User: Which surface does this nanobody cover on its target, a CCA-adding enzyme C-terminal domain-containing protein from Chloroflexota?

Target: MKRLNPPAKLTRVVKDTARLKLHLPLLNNPSLKPSEIYYFLQEYAPLAIKANIIAEDEPMIRQHLELFFSKLRYVKPCLNGEELQRLGIPAGTKLGEILEILHKARLDGEVTTKDDEEKLAQRLKP

Starting nanobody: EVQLVESGGGVVQPGGSLRLSCAASGSLSGLREAAWYRQAPGKQRELVALITRGDVRLSADSVKGRFTISRVNAKDTVYLQMNSLRPEDTALYYCYMAQVTVDDTVDYWGQGTLVTVSS

Modelled complex:
Amino acid sequence: MKRLNPPAKLTRVVKDTARLKLHLPLLNNPSLKPSEIYYFLQEYAPLAIKANIIAEDEPMIRQHLELFFSKLRYVKPCLNGEELQRLGIPAGTKLGEILEILHKARLDGEVTTKDDEEKLAQRLKP
Amino acid sequence: EVQLVESGGGVVQPGGSLRLSCAASGSLSGLREAAWYRQAPGKQRELVALITRGDVRLSADSVKGRFTISRVNAKDTVYLQMNSLRPEDTALYYCYMAQVTVDDTVDYWGQGTLVTVSS
């Protein structure tokens, strides 16, 4: 076989672990919103986040890492792109922007039901 | 291959402002994470501000509200706007960029630009 090297994902995990370690002081802030935690950490491989949880001694940083790993990374808007298009939002950049706003609002607890998401999406329509 | 070149450092009085720039020489494909770090004499290098591949901006508590990271022009140039400068901001400021793929992460560091805040 031509390639018996470790999977490329393992190399990414090792480098992500080191890169995240460099940036961890950003998480030592009690005022961070869940959406801020999510959009920072979603850039990193989950195993790299897990490795930093195990190694981290600062309780607030560990708490934020654990919140993402166990909960935030699974949070999605109730509405998807097809549903937004049916509400009159054109495909493309605007649709993506609205999905991100809905996602942040749900992460931060500003919307809690699909109906609330629909109302917010209607207010954001061009 | 890719080199990061910082500019905009200098000497400024307390309360003043500076804008640091970081340009990548060569072509970086895809979206990139970028950051500014600083190192004062005798201290460890510390993260100052970071912009994610998705343009989410975060700053260290010590500079929150005073420093803003940004980028323009297909994300090839990164800036740090530094306002309300204090003597403790005196440091060598380094640009950092990471190109992240499914398979790997490649880091790039600049050589640094000196910022001195003194009376």

Expert: It covers a mostly helical face. The target's His23, Leu26 and Phe40 form a largely nonpolar patch under the binder's Leu47, Leu50 and Leu58. Beside it, CDR3 meets a charged stretch of the target: Arg12, Lys15, Asp16 and Arg19. Numbering runs sequentially along each chain, with no antibody scheme. All structures and outcomes here are computed rather than measured, with each effect drawn from a comparison of predicted interfaces.

User: Call the best design so far the template. What does L50P+R53Y+L58S+T101E do to it?

Expert: Predicted affinity falls sharply. The variant cannot be placed reliably, so its contacts are unknown. It gives up the CDR2 leucines covering target Phe40 and the arginine paired with target Glu43, and proline may also distort the strand.

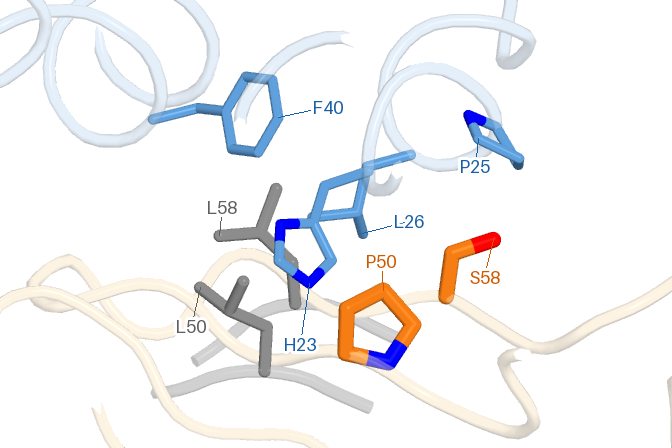
L50P and L58S near target His23, Leu26 and Phe40, with old side chains gray, new ones orange and target residues blue. Dashes in these pictures mark polar contacts in a single prediction; the text counts only contacts that most of the models share.

User: What about E33S+T105S?

Expert: The pair is predicted to be harmless. In CDR1, position 33 trades its bonds to target Arg19, His23 and Tyr44 for a hydrogen bond to Glu43. In CDR3, position 105 switches from target Asp16 to Lys15 and Arg19. Binder Asp107 takes over the salt bridge to Arg19, perhaps compensating. The template stays.

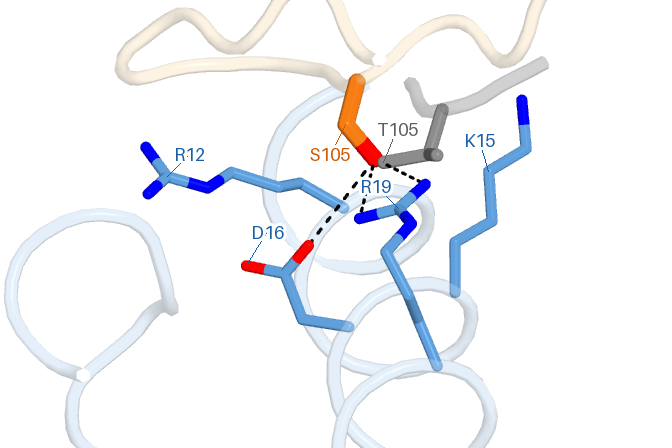
T105S beside target Lys15, Asp16 and Arg19.

User: And E33N+L50I+R53H+D103M?

Expert: Predicted affinity is about level, so the template is unchanged. Binder Asn33 and His53 touch target Glu43 and Tyr39, respectively, without the old salt bridges, and Ile50 keeps only target Phe40. Those losses may be offset by binder Met103 lying against target Ala8 and Lys9, and binder Asp107 pairing with Arg19.

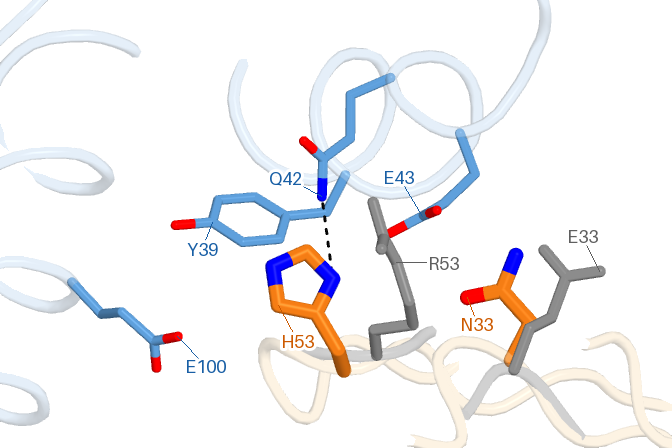
R53H and E33N near target Tyr39 and Glu43, with the old binder laid onto the new pose.

User: How does L50M+D103N fare?

Expert: It comes out behind in the prediction. Binder Met50 covers the same patch as leucine, and Asn103 rests against target Ala8, so the contacts offer no clear explanation.

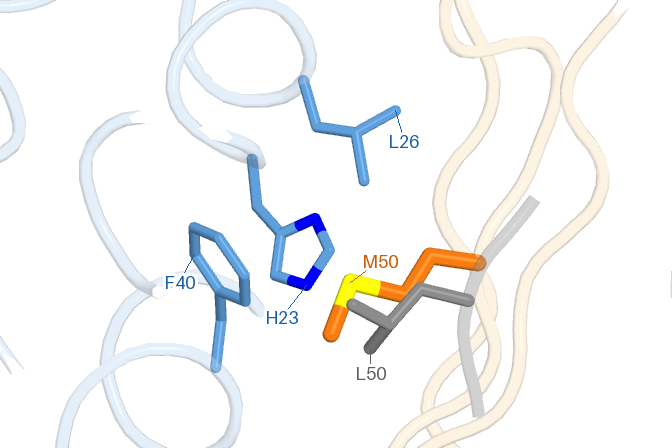
L50M against target His23, Leu26 and Phe40.

User: What happens with A98E+V100I?

Expert: The modelled interaction gets stronger, and this variant becomes the template. In CDR3, Val100 only grazes the target, whereas the larger isoleucine settles against its Arg12 and Glu43. Binder Arg32 gains a salt bridge to target Asp16, while Glu33 loses its own to Arg19. The new Glu98 sits near the like-charged target Asp16, so better packing seems the likelier benefit, though neither mutation is tested alone.

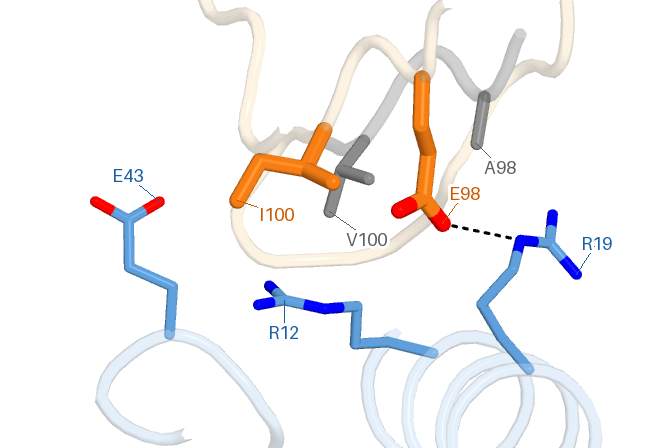
V100I and A98E near target Arg12, Arg19 and Glu43.

User: What does E33S+A34M+G54E+T105R do?

Expert: Predicted affinity rises, and all four mutations enter the template. Binder Arg105 keeps threonine's backbone hydrogen bond to target Lys15, stretches along Lys15, Arg19 and Tyr44, and replaces binder Arg32 in bonding to Asp16 and the Glu43 backbone. A long chain with a positive tip plausibly suits that site.

Binder Glu54 exchanges glycine's backbone bond to target Lys104 for contact with Tyr39 and a hydrogen bond to Gln42. Binder Ser33 bonds to target Glu43, and Met34 makes no lasting contact. The credit cannot be divided among them.

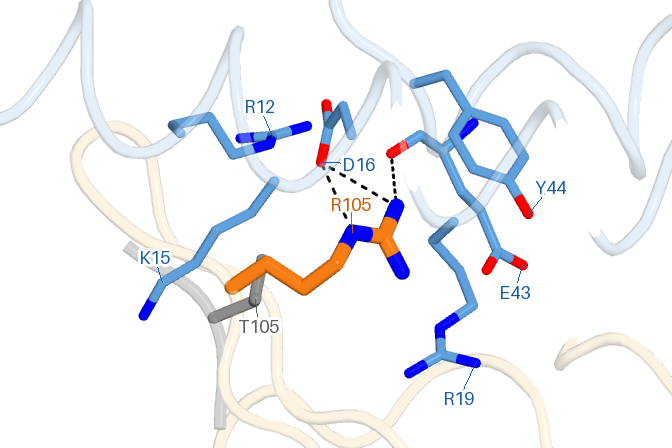
T105R among target Lys15, Asp16, Arg19, Glu43 and Tyr44.

User: How about R32Q+L58I?

Expert: This variant is predicted to bind more weakly. Neutral Gln32 loses the binder's salt bridge to target Glu43, and framework Tyr37 loses its hydrogen bond to target Arg19. Binder Ile58 adds contact with target Leu32, apparently too little to compensate.

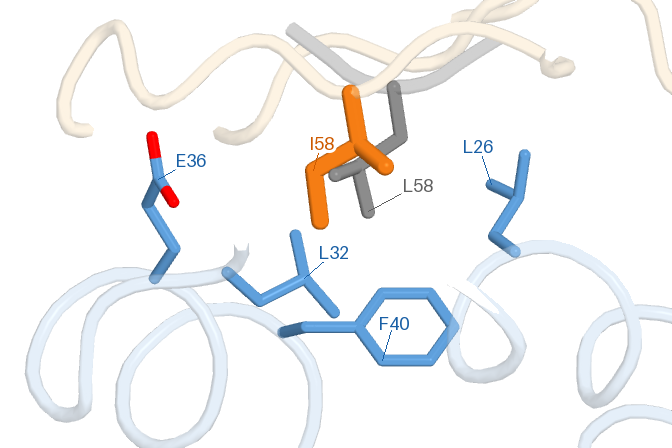
L58I beside target Leu26, Leu32 and Phe40.

User: And L50Q+D107H?

Expert: The modelled interaction gets much weaker, with no dependable placement of the binder. Polar Gln50 probably suits the target's Leu26 and Phe40 poorly, and His107 lacks the negative charge that pairs with target Arg19.

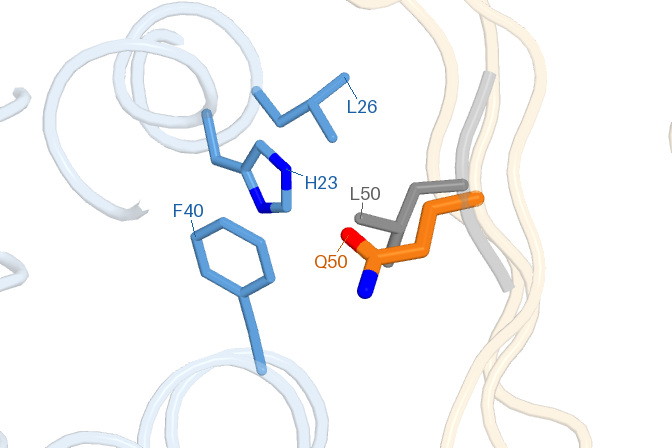
L50Q near target His23, Leu26 and Phe40.

User: What comes of R32G+E54A?

Expert: It comes out about even in the prediction, and the template stays. Binder Gly32 gives up the salt bridge to target Glu43. Binder Ala54 loses the bond to target Gln42 but keeps Tyr39, bonds to Lys104 through its backbone and removes a negative charge near Glu43. These effects may cancel.

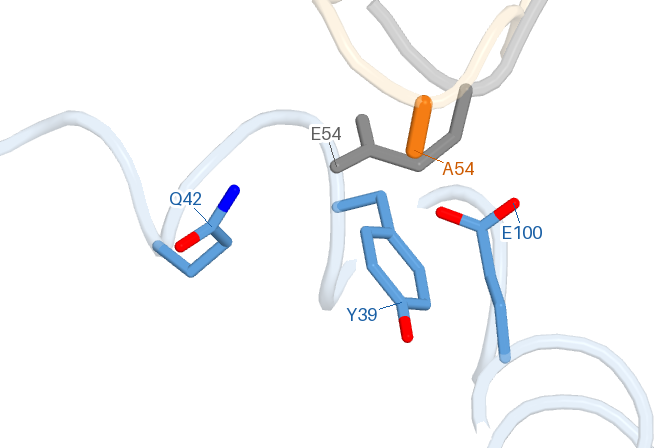
E54A near target Tyr39, Gln42 and Glu100.

User: What about T52L+E54L?

Expert: Together they are predicted to be harmful. Both CDR2 leucines find partners, Leu52 on target Tyr39 and Phe40, and Leu54 on Tyr39, Glu100 and Lys104. However, the bond to target Gln42 goes, binder Leu50 leaves His23, and binder Tyr37 releases Arg19. The new packing may disturb the existing fit.

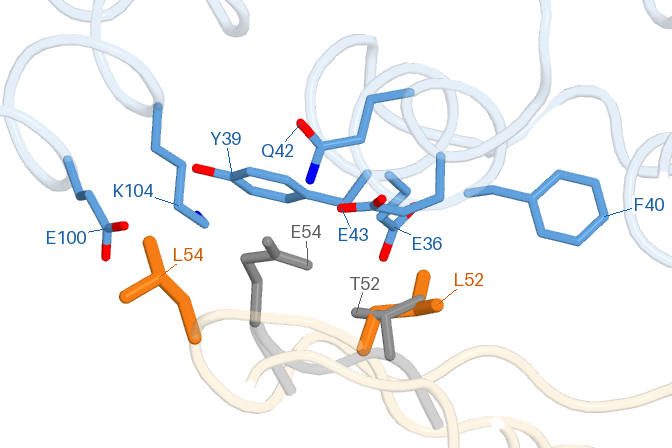
E54L and T52L near target Tyr39, Phe40, Glu100 and Lys104.

User: How does V102I+D104E compare?

Expert: Predicted affinity falls. Binder Glu104 keeps aspartate's charge but loses its salt bridge to target Lys15, suggesting that side-chain length matters here. Binder Ile102 finds no stable partner, and Tyr37 again loses its bond to target Arg19.

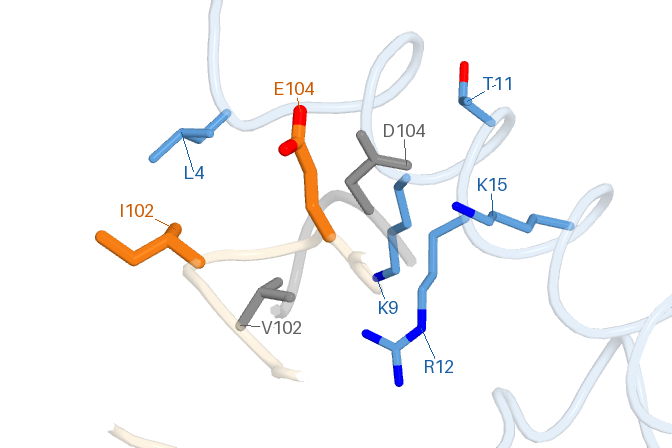
D104E and V102I near target Lys9, Arg12 and Lys15.

User: And E98Q+D103N?

Expert: It comes out far behind in the prediction, despite removing a negative charge near target Glu43. Binder Asn103 loosens from target Ala8, binder Tyr37 and Tyr96 lose contacts with Arg19, and Arg105 loses its backbone bond to target Lys15. That suggests a disturbance spreading beyond the mutated positions.

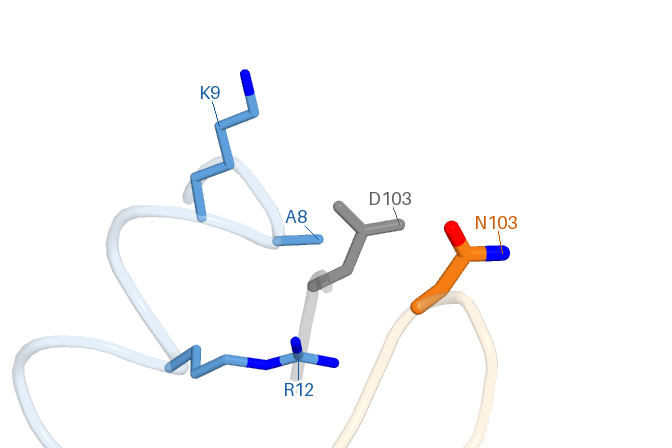
D103N beside target Ala8, Lys9 and Arg12.

User: What does V102A+D103N+D104S+R105S do?

Expert: The modelled interaction gets weaker. The short serines lose the salt bridges to target Lys15 and Asp16, along with arginine's broad packing, which is a likely cause. Binder Arg32 returns to Asp16, seemingly without making up the difference.

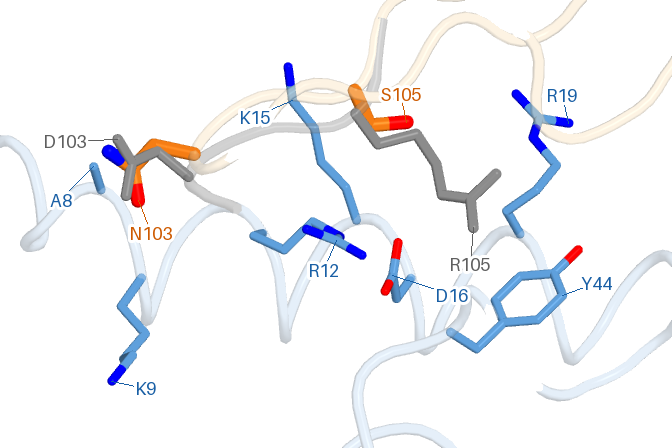
R105S and D103N near target Ala8, Lys15, Asp16 and Tyr44.

User: What happens with V102E+D107E?

Expert: The variant is predicted to bind more tightly and becomes the template. Where binder Val102 only brushes target Arg12, glutamate forms a salt bridge with Lys9. Binder Glu107 preserves the bridge to target Arg19. The added charge pair is the plausible gain, although the mutations are not separated.

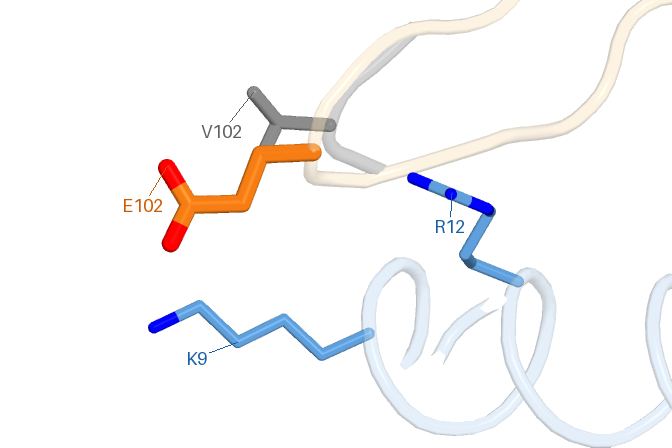
V102E near target Lys9 and Arg12.

User: How about R32E+L50V+E54D+R105W?

Expert: Predicted affinity falls steeply, and no trustworthy arrangement emerges. Judging from the template, binder Glu32 would face the like-charged target Glu43, Val50 would have less reach toward the nonpolar patch, and Trp105 could not form the salt bridge to target Asp16. Any of these could contribute.

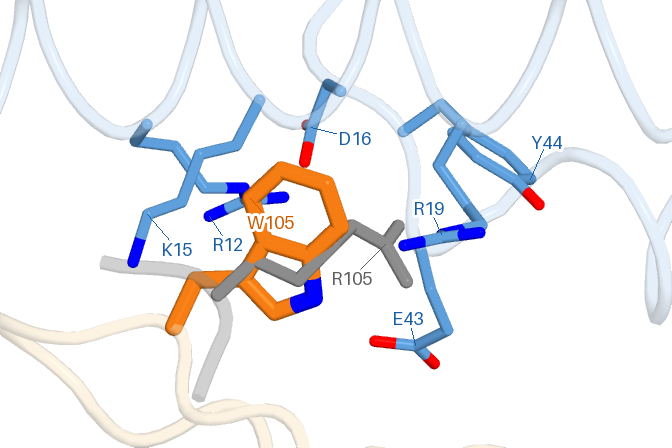
R105W near target Lys15, Asp16, Arg19 and Tyr44, with the variant laid onto the earlier design's pose.

User: And L58F+E98A?

Expert: It comes out ahead in the prediction, and both mutations carry forward. Binder Phe58 keeps leucine's contacts with target Leu26 and Phe40 and extends to Leu32 and Glu36, so the ring probably fills this patch better. Binder position 98 returns to alanine, with no steady contact before or after. Binder Thr52 gains target Tyr39, while Arg32 loses its salt bridge to target Glu43.

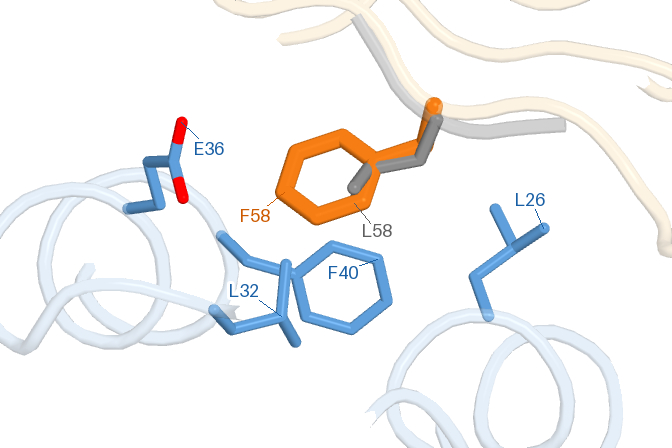
L58F among target Leu26, Leu32, Glu36 and Phe40.

User: What comes of L50G+I100V+D103E+R105F?

Expert: This variant is predicted to bind far more weakly, and its position on the target is uncertain. Gly50 removes the binder's side chain over the nonpolar patch, Val100 shortens the one against target Arg12, and Phe105 cannot pair with target Asp16 or Glu43. Several anchors are probably lost together.

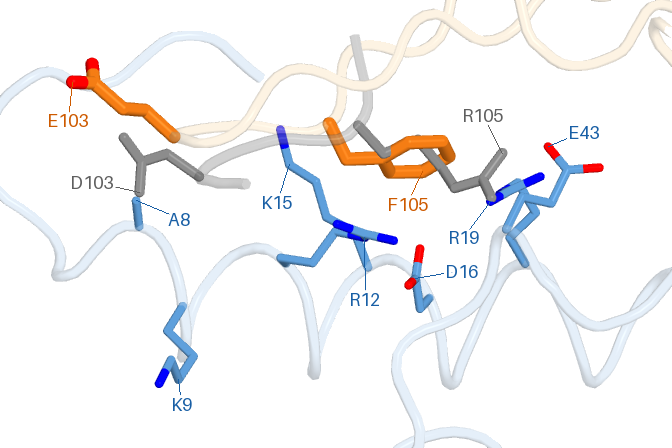
R105F and D103E near target Ala8, Arg12, Asp16 and Glu43.

User: What about S33H+T52L?

Expert: The pair is predicted to be very harmful. Binder His33 still bonds to target Glu43 and adds Tyr44, while position 52 shifts from target Tyr39 to Phe40. But binder Glu54 loses target Tyr39 and Gln42, and Val56 loses target Glu36. The bulkier residues may push CDR2 away from that helix.

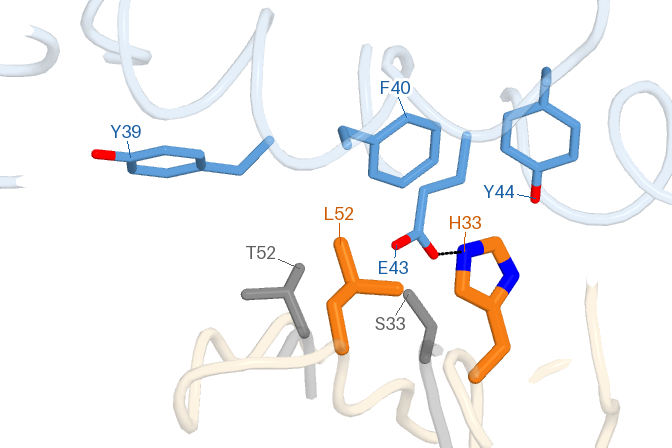
S33H and T52L near target Tyr39, Phe40, Glu43 and Tyr44.

User: Which design is best overall?

Expert: The template carrying E33S+A34M+G54E+L58F+V100I+V102E+T105R+D107E. It is predicted to bind far more tightly than the start, with a confidently modelled interface.

Final nanobody: EVQLVESGGGVVQPGGSLRLSCAASGSLSGLRSMAWYRQAPGKQRELVALITREDVRFSADSVKGRFTISRVNAKDTVYLQMNSLRPEDTALYYCYMAQITEDDRVEYWGQGTLVTVSS

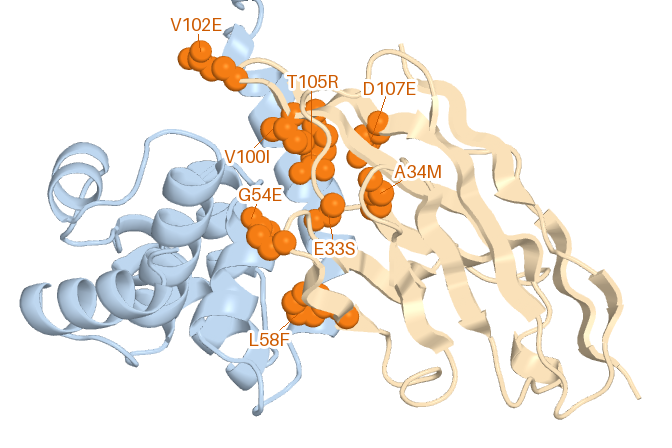
The whole final complex, with the target pale blue, the binder pale orange and side chains that differ from the start as orange spheres.

User: So what does this target want from a binder?

Expert: The predictions favor hydrophobic cover over the target's His23, Leu26 and Phe40, supplied by binder Leu47, Leu50 and an aromatic Phe58. Along the charged stretch, they favor acidic CDR3 residues: Glu102 for target Lys9, Asp104 for Lys15 and Glu107 for Arg19. Among these, a long, positive Arg105 reaches target Asp16 and Glu43. Binder Ile100 lies against target Arg12, while Tyr37 and Tyr96 hydrogen-bond to target Arg19.

They disfavor variants that replace binder Arg105 or Asp104, put asparagine at 103, or enlarge Thr52 to leucine, especially alongside histidine in place of the small Ser33. At binder position 50, isoleucine is the only replacement seen without a predicted loss. Because every variant combines mutations, these preferences are inferences, but they suggest that a new contact is worth little if it costs the established ones.